Fitting a nanobody to a DUF3137 domain-containing protein

How can one small binder suit a surface that is both oily and charged? This site, on a DUF3137 domain-containing protein from unclassified Sphingobacteriales, mixes lysines and arginines with aromatic and other nonpolar side chains. A nanobody must cover the nonpolar parts without leaving charges buried and unpaired. All structures and binding outcomes here are computer predictions, not measurements.

Target sequence: MELLRQLFGPSKKEIWRLLSERIGGEFIDGGWFGKDQVVVCHKEWTIILDTYVVHTNNAHIRYTRMRAPYINKDGFRFTIFRRNFFSDIATFFGMEDIETGTDEEFDYDFVIKGNDDYKLWKFFSNERIRTIIKQLEQVKITVHKATSDAIISPYPKNVDELEFKVRGVIKDIEQLQLLFDLFAEMLDHLCHIGAAYEDDPALKNYYS

Starting nanobody: EVQLVESGGGLVQAGGSLRLSCVASGITIESLSLAWYRQPPGNERDWVATILGDVADYADSVKGRFTVSRDNAKNTLYLQMNSLEPEDTATYYCWDFDIGIWGQGTLVTVSS

Backbone model:
Amino acid sequence: MELLRQLFGPSKKEIWRLLSERIGGEFIDGGWFGKDQVVVCHKEWTIILDTYVVHTNNAHIRYTRMRAPYINKDGFRFTIFRRNFFSDIATFFGMEDIETGTDEEFDYDFVIKGNDDYKLWKFFSNERIRTIIKQLEQVKITVHKATSDAIISPYPKNVDELEFKVRGVIKDIEQLQLLFDLFAEMLDHLCHIGAAYEDDPALKNYYS
Amino acid sequence: EVQLVESGGGLVQAGGSLRLSCVASGITIESLSLAWYRQPPGNERDWVATILGDVADYADSVKGRFTVSRDNAKNTLYLQMNSLEPEDTATYYCWDFDIGIWGQGTLVTVSS
Repeated sequence: MELLRQLFGPSKKEIWRLLSERIGGEFIDGGWFGKDQVVVCHKEWTIILDTYVVHTNNAHIRYTRMRAPYINKDGFRFTIFRRNFFSDIATFFGMEDIETGTDEEFDYDFVIKGNDDYKLWKFFSNERIRTIIKQLEQVKITVHKATSDAIISPYPKNVDELEFKVRGVIKDIEQLQLLFDLFAEMLDHLCHIGAAYEDDPALKNYYS
Repeated sequence: EVQLVESGGGLVQAGGSLRLSCVASGITIESLSLAWYRQPPGNERDWVATILGDVADYADSVKGRFTVSRDNAKNTLYLQMNSLEPEDTATYYCWDFDIGIWGQGTLVTVSS
């Protein structure tokens, strides 16, 4: 382990454990057969960082994922990603997206799609959100029903999740801190624009 | 193992309709970023439609005629193709942006 650390740097577990200590979160050790998690509570929301593996014909592909379930008030959903995130970039240049109109760098580098153009404009007019997104090396964030990897949802119909998902394992602690900050800011801003409730989406009395 | 399998292709007269299916296995389709592409005979694959979350987008050549949708209970992506034209003749592929895997394709032939 010491020689491997000297040759390759600290492990994901070491970095993620340090991250949890630094940001006041909880590190959950997955052991040999489970997955490690970093869990942060922000107000009534739980923000969860983990990895997962997808198996294809001849490969297994590891992803870094962050998820935060929340009660969606009005059905507002969106996706944002870097313009060059997908390998078939030429196809995406023909797709329409929402521009801020006041931040040319952001409008050039990112694609924003959603089901409510006015709410998209309001949401991404938040300078703090745009500033953090610009600092992330990889970004793809989507809002969808809180059942992304499950066959049957454990949440009621109006609970969605904010999900970040990128290929690879993120070991840059500053990037991970930015990502947790982004999720907290996005959740707060969803409430501010009237798109989310600040209630715990897992409350038994609300959802049982 | 994650797989995408297309079906529903066939021979259809101009002006007709077909519904293509793409069934996912090994992963839940609800969170995937999925697209339909088509490859006309002797040509490159062209983008047809994309669904990101609940938001769909379409190539100009198919807007108003094609509709993409998904049925999460059946783990299936659909392409409803209406008002078909001979230029729509192609092998249609389902593609997942998140993983980068293709289906095997299903052939659509539109006769004049």

Residues are numbered sequentially along each chain, not by an antibody scheme. Each round mutates the template, the best design so far, and is compared with it. Mutations are always in the binder, mostly in its three binding loops, CDR1 to CDR3.

1. What happens when S33T adds a methyl group in CDR1 and T50K puts a long, positive side chain in CDR2? Result: computed binding goes down, and the template stays. Originally, binder S33 hydrogen-bonds to target K140 and binder T50 rests against target M95. The mutant cannot be placed reliably. A lysine may be a poor neighbour for methionine on a lysine-rich surface, but either mutation could be responsible.

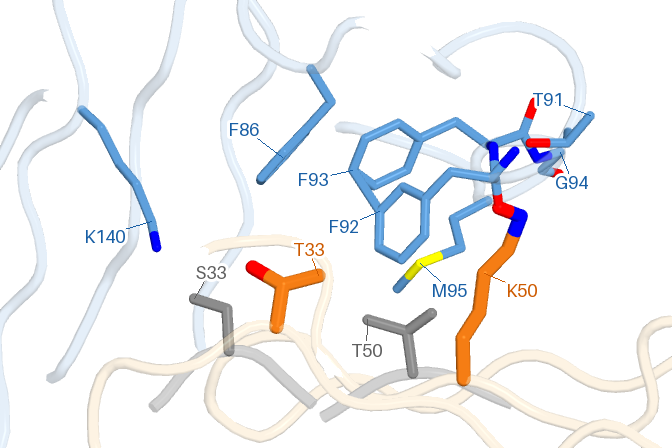
T50K and S33T near target M95 and K140, with old side chains in gray, new ones in orange and target residues in blue. Here and below, any dashes link polar atoms that lie close in one sampled model; the text counts only contacts that most of the models share.

2. How does the binder respond to two valines, I27V in CDR1 and T50V in CDR2? Result: the prediction is about level, so neither is kept. Binder position 27 gives up a faint contact with target V54, while V50 lies against target M95 just as threonine did. The threonine hydroxyl therefore seems dispensable. A new salt bridge from binder D98 to target K165 brings no net gain.

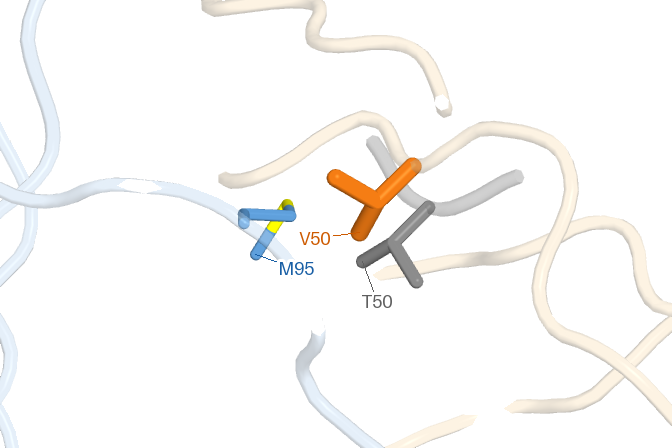
T50V beside target M95.

3. What about E30W, trading an acid for an aromatic ring in CDR1, with V55I in CDR2? Result: the pair is predicted to strengthen binding and becomes the template. Binder E30 only grazes target K145 and T147, whereas W30 both packs against T147 and hydrogen-bonds to it. Binder I55 keeps valine's contacts with target G114 and N115, and the D98 bridge to target K165 appears again. Fuller packing plausibly helps, though the credit cannot be divided.

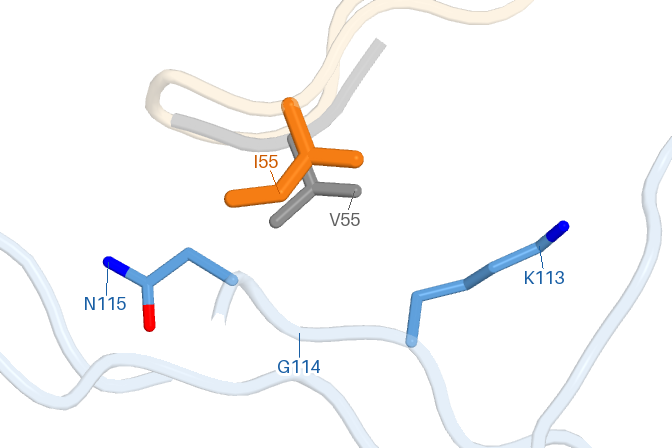
V55I beside target K113, G114 and N115.

4. What follows from two new rings, I55H in CDR2 and G100W in CDR3? Result: computed binding falls sharply, and both are dropped. Binder I55 had been nestled against target G114 and N115, and G100 had no lasting contact. No dependable arrangement emerges for the mutant. Histidine may suit that spot less well than isoleucine, or tryptophan may demand room and remove flexibility that glycine provided.

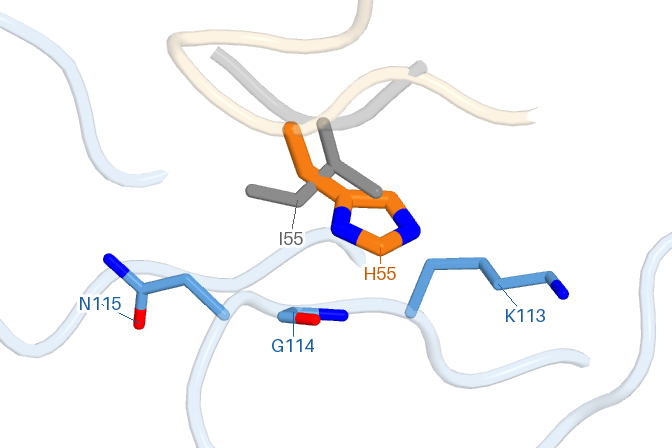
I55H with target K113, G114 and N115.

5. How do an acid in CDR1, S33D, and a proline in CDR3, F97P, fare together? Result: the mutant comes out ahead in the prediction and is the new template. Binder S33, by now only brushing target K140, gives way to an aspartate that forms a salt bridge with it. P97 keeps the contact with target F86 but loses T91, and binder framework residues Y37 and W47 settle against target F92. The charge pair and a stiffer loop may each help, outweighing losses that include the W30 hydrogen bond.

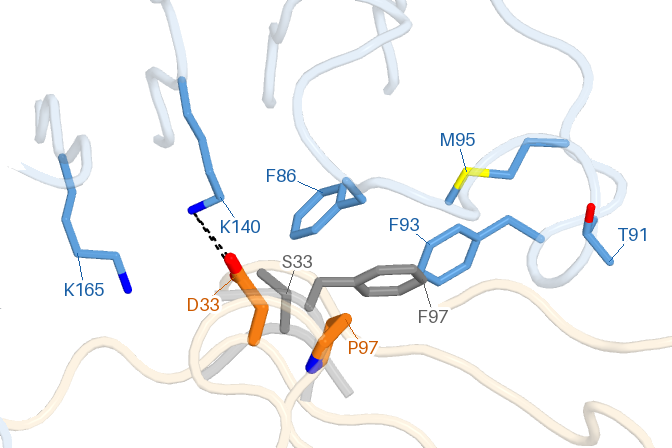
F97P and S33D with target F86, T91 and K140 among the surrounding residues.

6. What if all three loops change, through T28V, D54W and D98E? Result: the design comes out far behind in the prediction and is discarded. Binder T28 hardly meets target V53, but the aspartates are well connected. Binder D54 pairs with target R77 and hydrogen-bonds to the K145 backbone. Binder D98 hydrogen-bonds to target Y63 and, through its backbone, to R167. The mutant has no trustworthy placement, possibly because both polar anchors change at once.

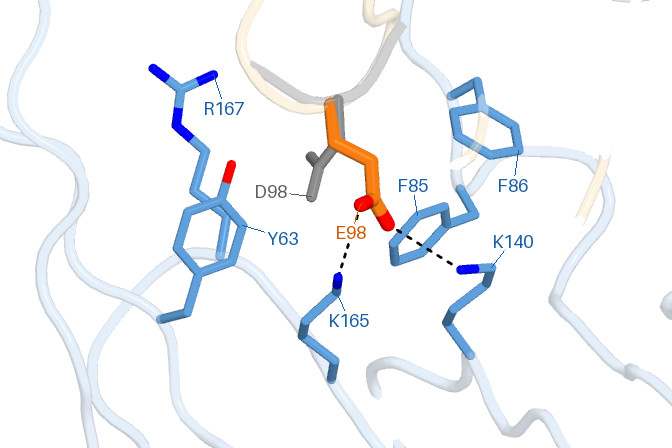
D98E near target Y63, K165 and R167.

7. What comes of S31D, another acid in CDR1, alongside I99L in CDR3? Result: predicted binding weakens, leaving the template in place. At binder position 31, a backbone hydrogen bond to target K165 is replaced by a salt bridge. Meanwhile, binder I99 had packed against target V54, and L99 only skims I61, Y63 and R167. The lost packing may cost more than the charge pair returns.

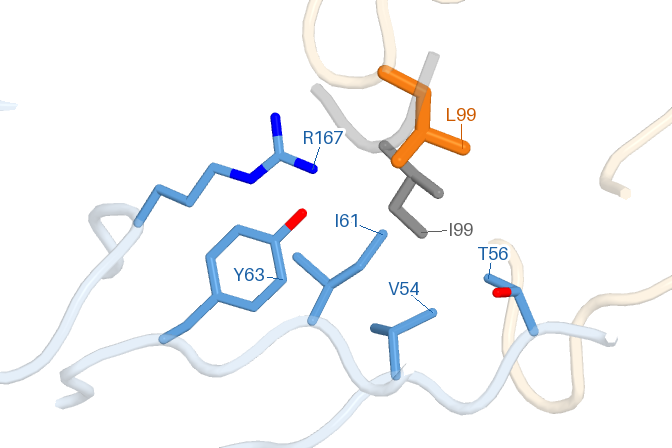
I99L near target V54, I61, Y63 and R167.

8. What is the effect of two smaller residues, W30S in CDR1 and L52P in CDR2? Result: computed binding drops, and neither is retained. Binder S30 makes only glancing contact with target T147, where tryptophan had packed. Binder L52 had covered target T79 and F81, but proline scarcely reaches T79. Binder Y37 and W95 also leave target F92. Thinner packing is a likely cause, and proline may distort the backbone too.

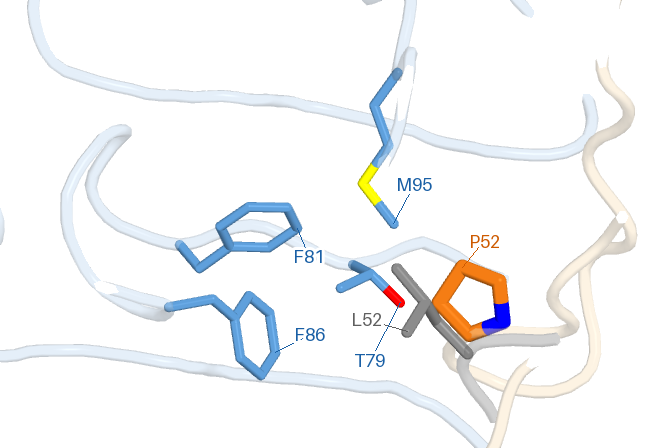
L52P beside target T79 and F81.

9. And two larger residues, S31R in CDR1 and I99Y in CDR3? Result: these are predicted to weaken binding greatly, so the template stands. Binder R31 keeps the backbone bond to target K165 but brings its positive charge close to target R65. Binder Y99 retains target V54 and adds Y63, while Y37 and W47 lose target F92. Charge repulsion is a reasonable suspect, although it is not tested alone.

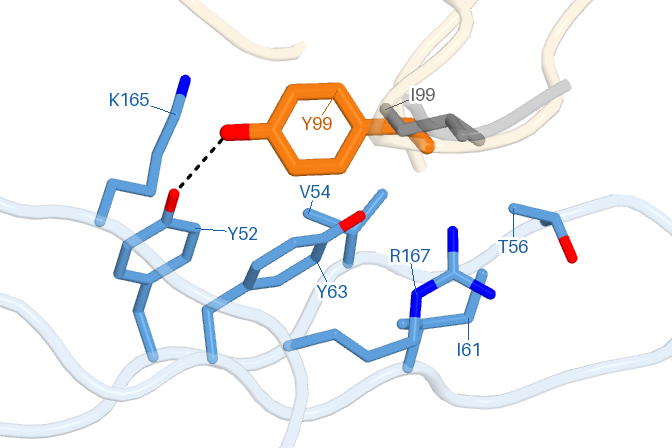
I99Y with target V54, Y63 and their neighbours.

10. What happens when two acids become neutral, with D57N in CDR2 and D98T in CDR3? Result: the mutant falls behind in the prediction and is set aside. Binder D57 had a salt bridge to target K113 and packed against target M95; asparagine only brushes them. Binder T98 gains target F86 and a backbone bond to Y63, but loses aspartate's bonds to Y63 and R167. Several binder contacts with target F92 also vanish. Removing negative charge beside a positive surface probably contributes.

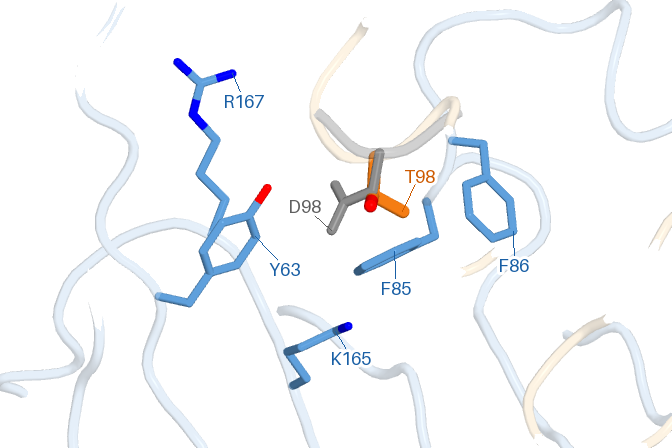
D98T near target Y63, F86 and R167.

11. How do the nonpolar substitutions I55W in CDR2 and D98V in CDR3 play out? Result: computed binding goes down steeply, and both are rejected. Binder I55 had touched target R77 and G114, whereas W55 spreads over F78, T79, K113, G114 and N115 and hydrogen-bonds to the G114 backbone. Binder V98 packs against target Y63, F85 and F86. Yet the bond to target R167 disappears, as does binder D54's bond to target K145. Broader contact apparently does not make up for these polar links.

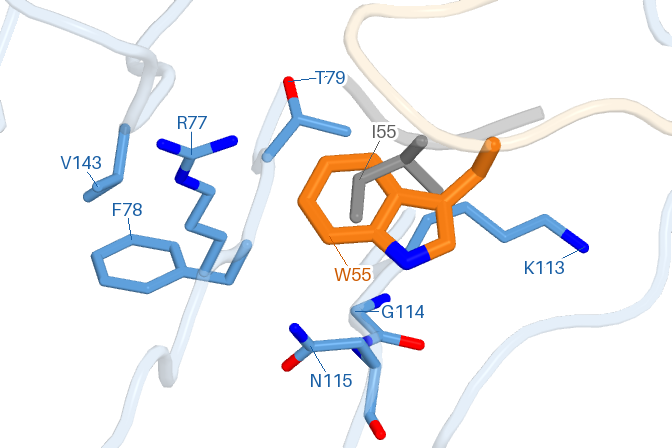
I55W among target F78, T79, K113, G114 and N115.

12. What do D54Q in CDR2 and P97Y in CDR3 do? Result: the pair is predicted to weaken binding, and the template is unchanged. Binder Q54 loses both the salt bridge to target R77 and the bond to the K145 backbone. Binder Y97 adds target F93 to its F86 contact, but Y37, W47 and W95 all lose target F92. The neutral amide may be a poor stand-in for aspartate, and the ring may disturb nearby packing.

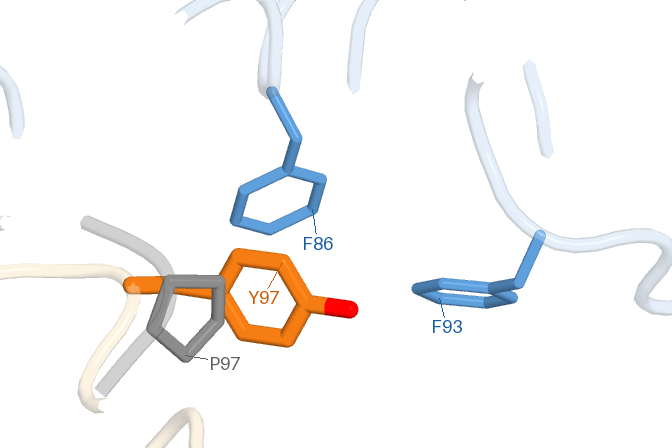
P97Y beside target F86 and F93.

13. Where does combining D57E in CDR2 with W95M and I99L in CDR3 lead? Result: computed binding goes up, and all three enter the template. Binder E57 packs against target K113 without the former salt bridge. Binder position 95 trades target F92 for I89, an apt partner for flexible, nonpolar methionine. Binder L99 now packs against both target V54 and Y63, unlike in round 7. Better nonpolar fit may explain the gain, and leucine's fit evidently depends on its companions.

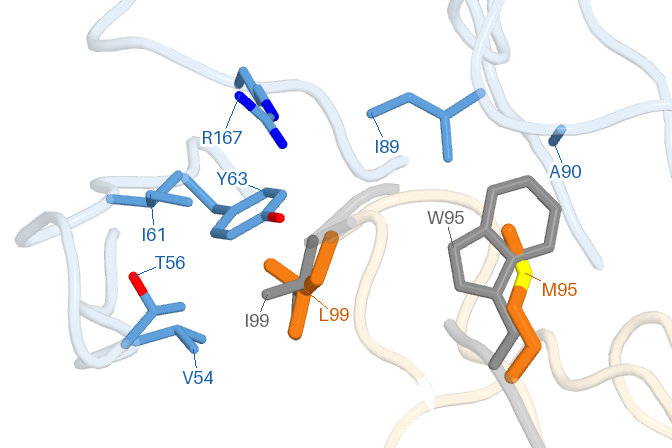
I99L and W95M with target V54, Y63 and I89 among the nearby residues.

14. What if E57D and M95W restore two earlier residues while D98E lengthens the CDR3 acid? Result: predicted binding declines, so the template holds. Binder D57 regains its salt bridge to target K113, but W95 finds no stable partner where methionine had met target I89. Binder E98 still lies against target Y63, yet loses the hydrogen bonds to Y63 and R167. This suggests that reach matters at 98 as well as charge, although the reversions could contribute.

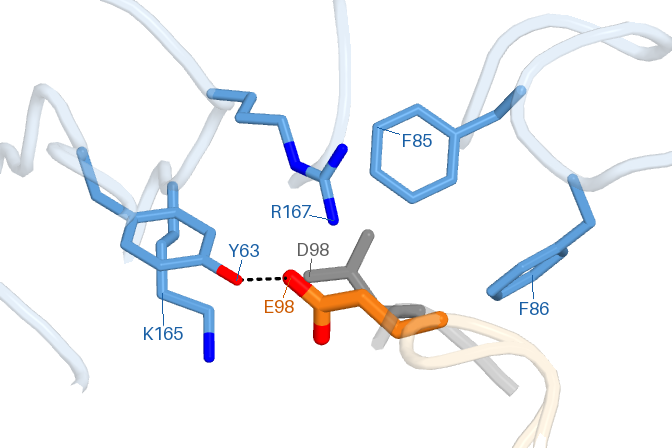
D98E beside target Y63 and R167.

15. How does the design respond to D33T in CDR1 and D54M in CDR2? Result: it lands far behind in the prediction, and neither is adopted. Binder T33 loses the salt bridge to target K140 and most of the contact with F86. Binder M54 still touches target R77 but no longer packs against or hydrogen-bonds to K145. The whole binder shifts, as might follow from releasing two anchors.

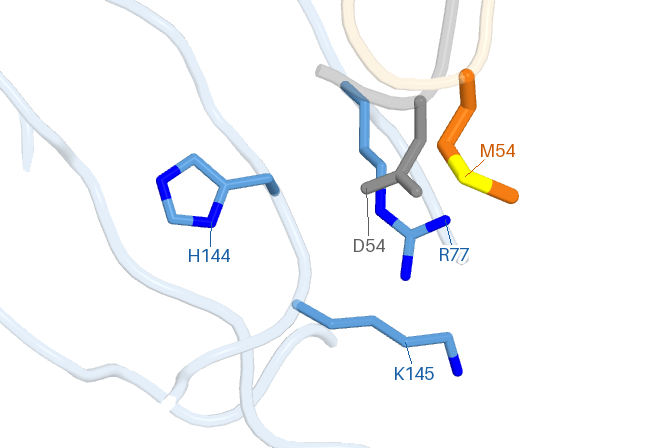
D54M near target R77, H144 and K145.

16. What about the short, branched side chains of D54T in CDR2 and M95I in CDR3? Result: computed binding is much weaker, and the template stays. Binder T54 keeps target R77 but loses K145, including the backbone hydrogen bond. Binder I95 does not sustain methionine's contact with target I89, and binder L32 leaves target H144. Threonine lacks aspartate's charge and isoleucine lacks methionine's reach, so either could matter.

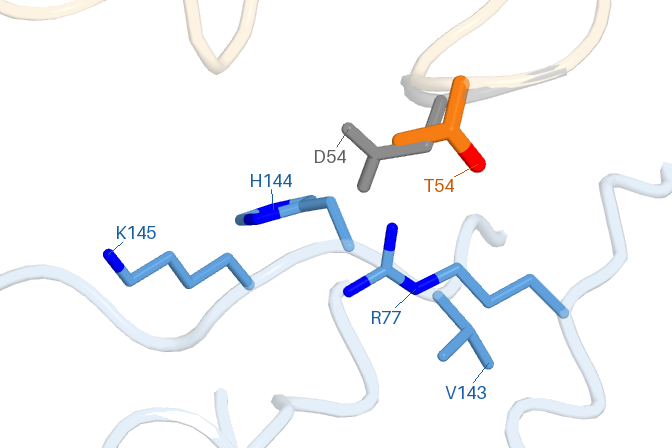
D54T near target R77, V143, H144 and K145.

The best design comes from round 13. It carries E30W, S33D, V55I, D57E, W95M, F97P and I99L, and is predicted to bind far better than the starting nanobody, with a confidently modelled interface.

Final nanobody: EVQLVESGGGLVQAGGSLRLSCVASGITIWSLDLAWYRQPPGNERDWVATILGDIAEYADSVKGRFTVSRDNAKNTLYLQMNSLEPEDTATYYCMDPDLGIWGQGTLVTVSS

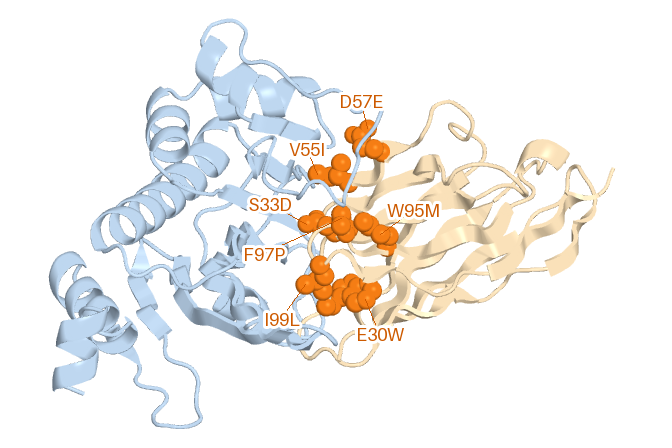
The final complex, with the target in pale blue, the binder in pale orange and side chains that differ from the start as orange spheres.

What does this target want from a binder? The predictions favor aspartates at three binder positions: 33 to pair with target K140, 54 to sit by target R77 and bond to the K145 backbone, and 98 to bond to target Y63 while its backbone holds R167. Around them, they favor moderately sized nonpolar residues: binder L52 on target T79 and F81, I55 on target F78, K113 and G114, M95 on target I89, P97 on target F86, and L99 on target V54 and Y63. Binder E57 lies along target K113, and the backbone of binder V2 bonds to that of target H55. Binder W30 is retained, though it is not among the final model's main contacts.

The predictions disfavor designs that replace those aspartates, even with glutamate at 98, put positive residues at 31 or 50, place rings at 55, or shrink 30 and 52 together. Since every round changes several residues, these preferences are inferences, and an extra salt bridge or a wider contact does not by itself ensure better computed binding.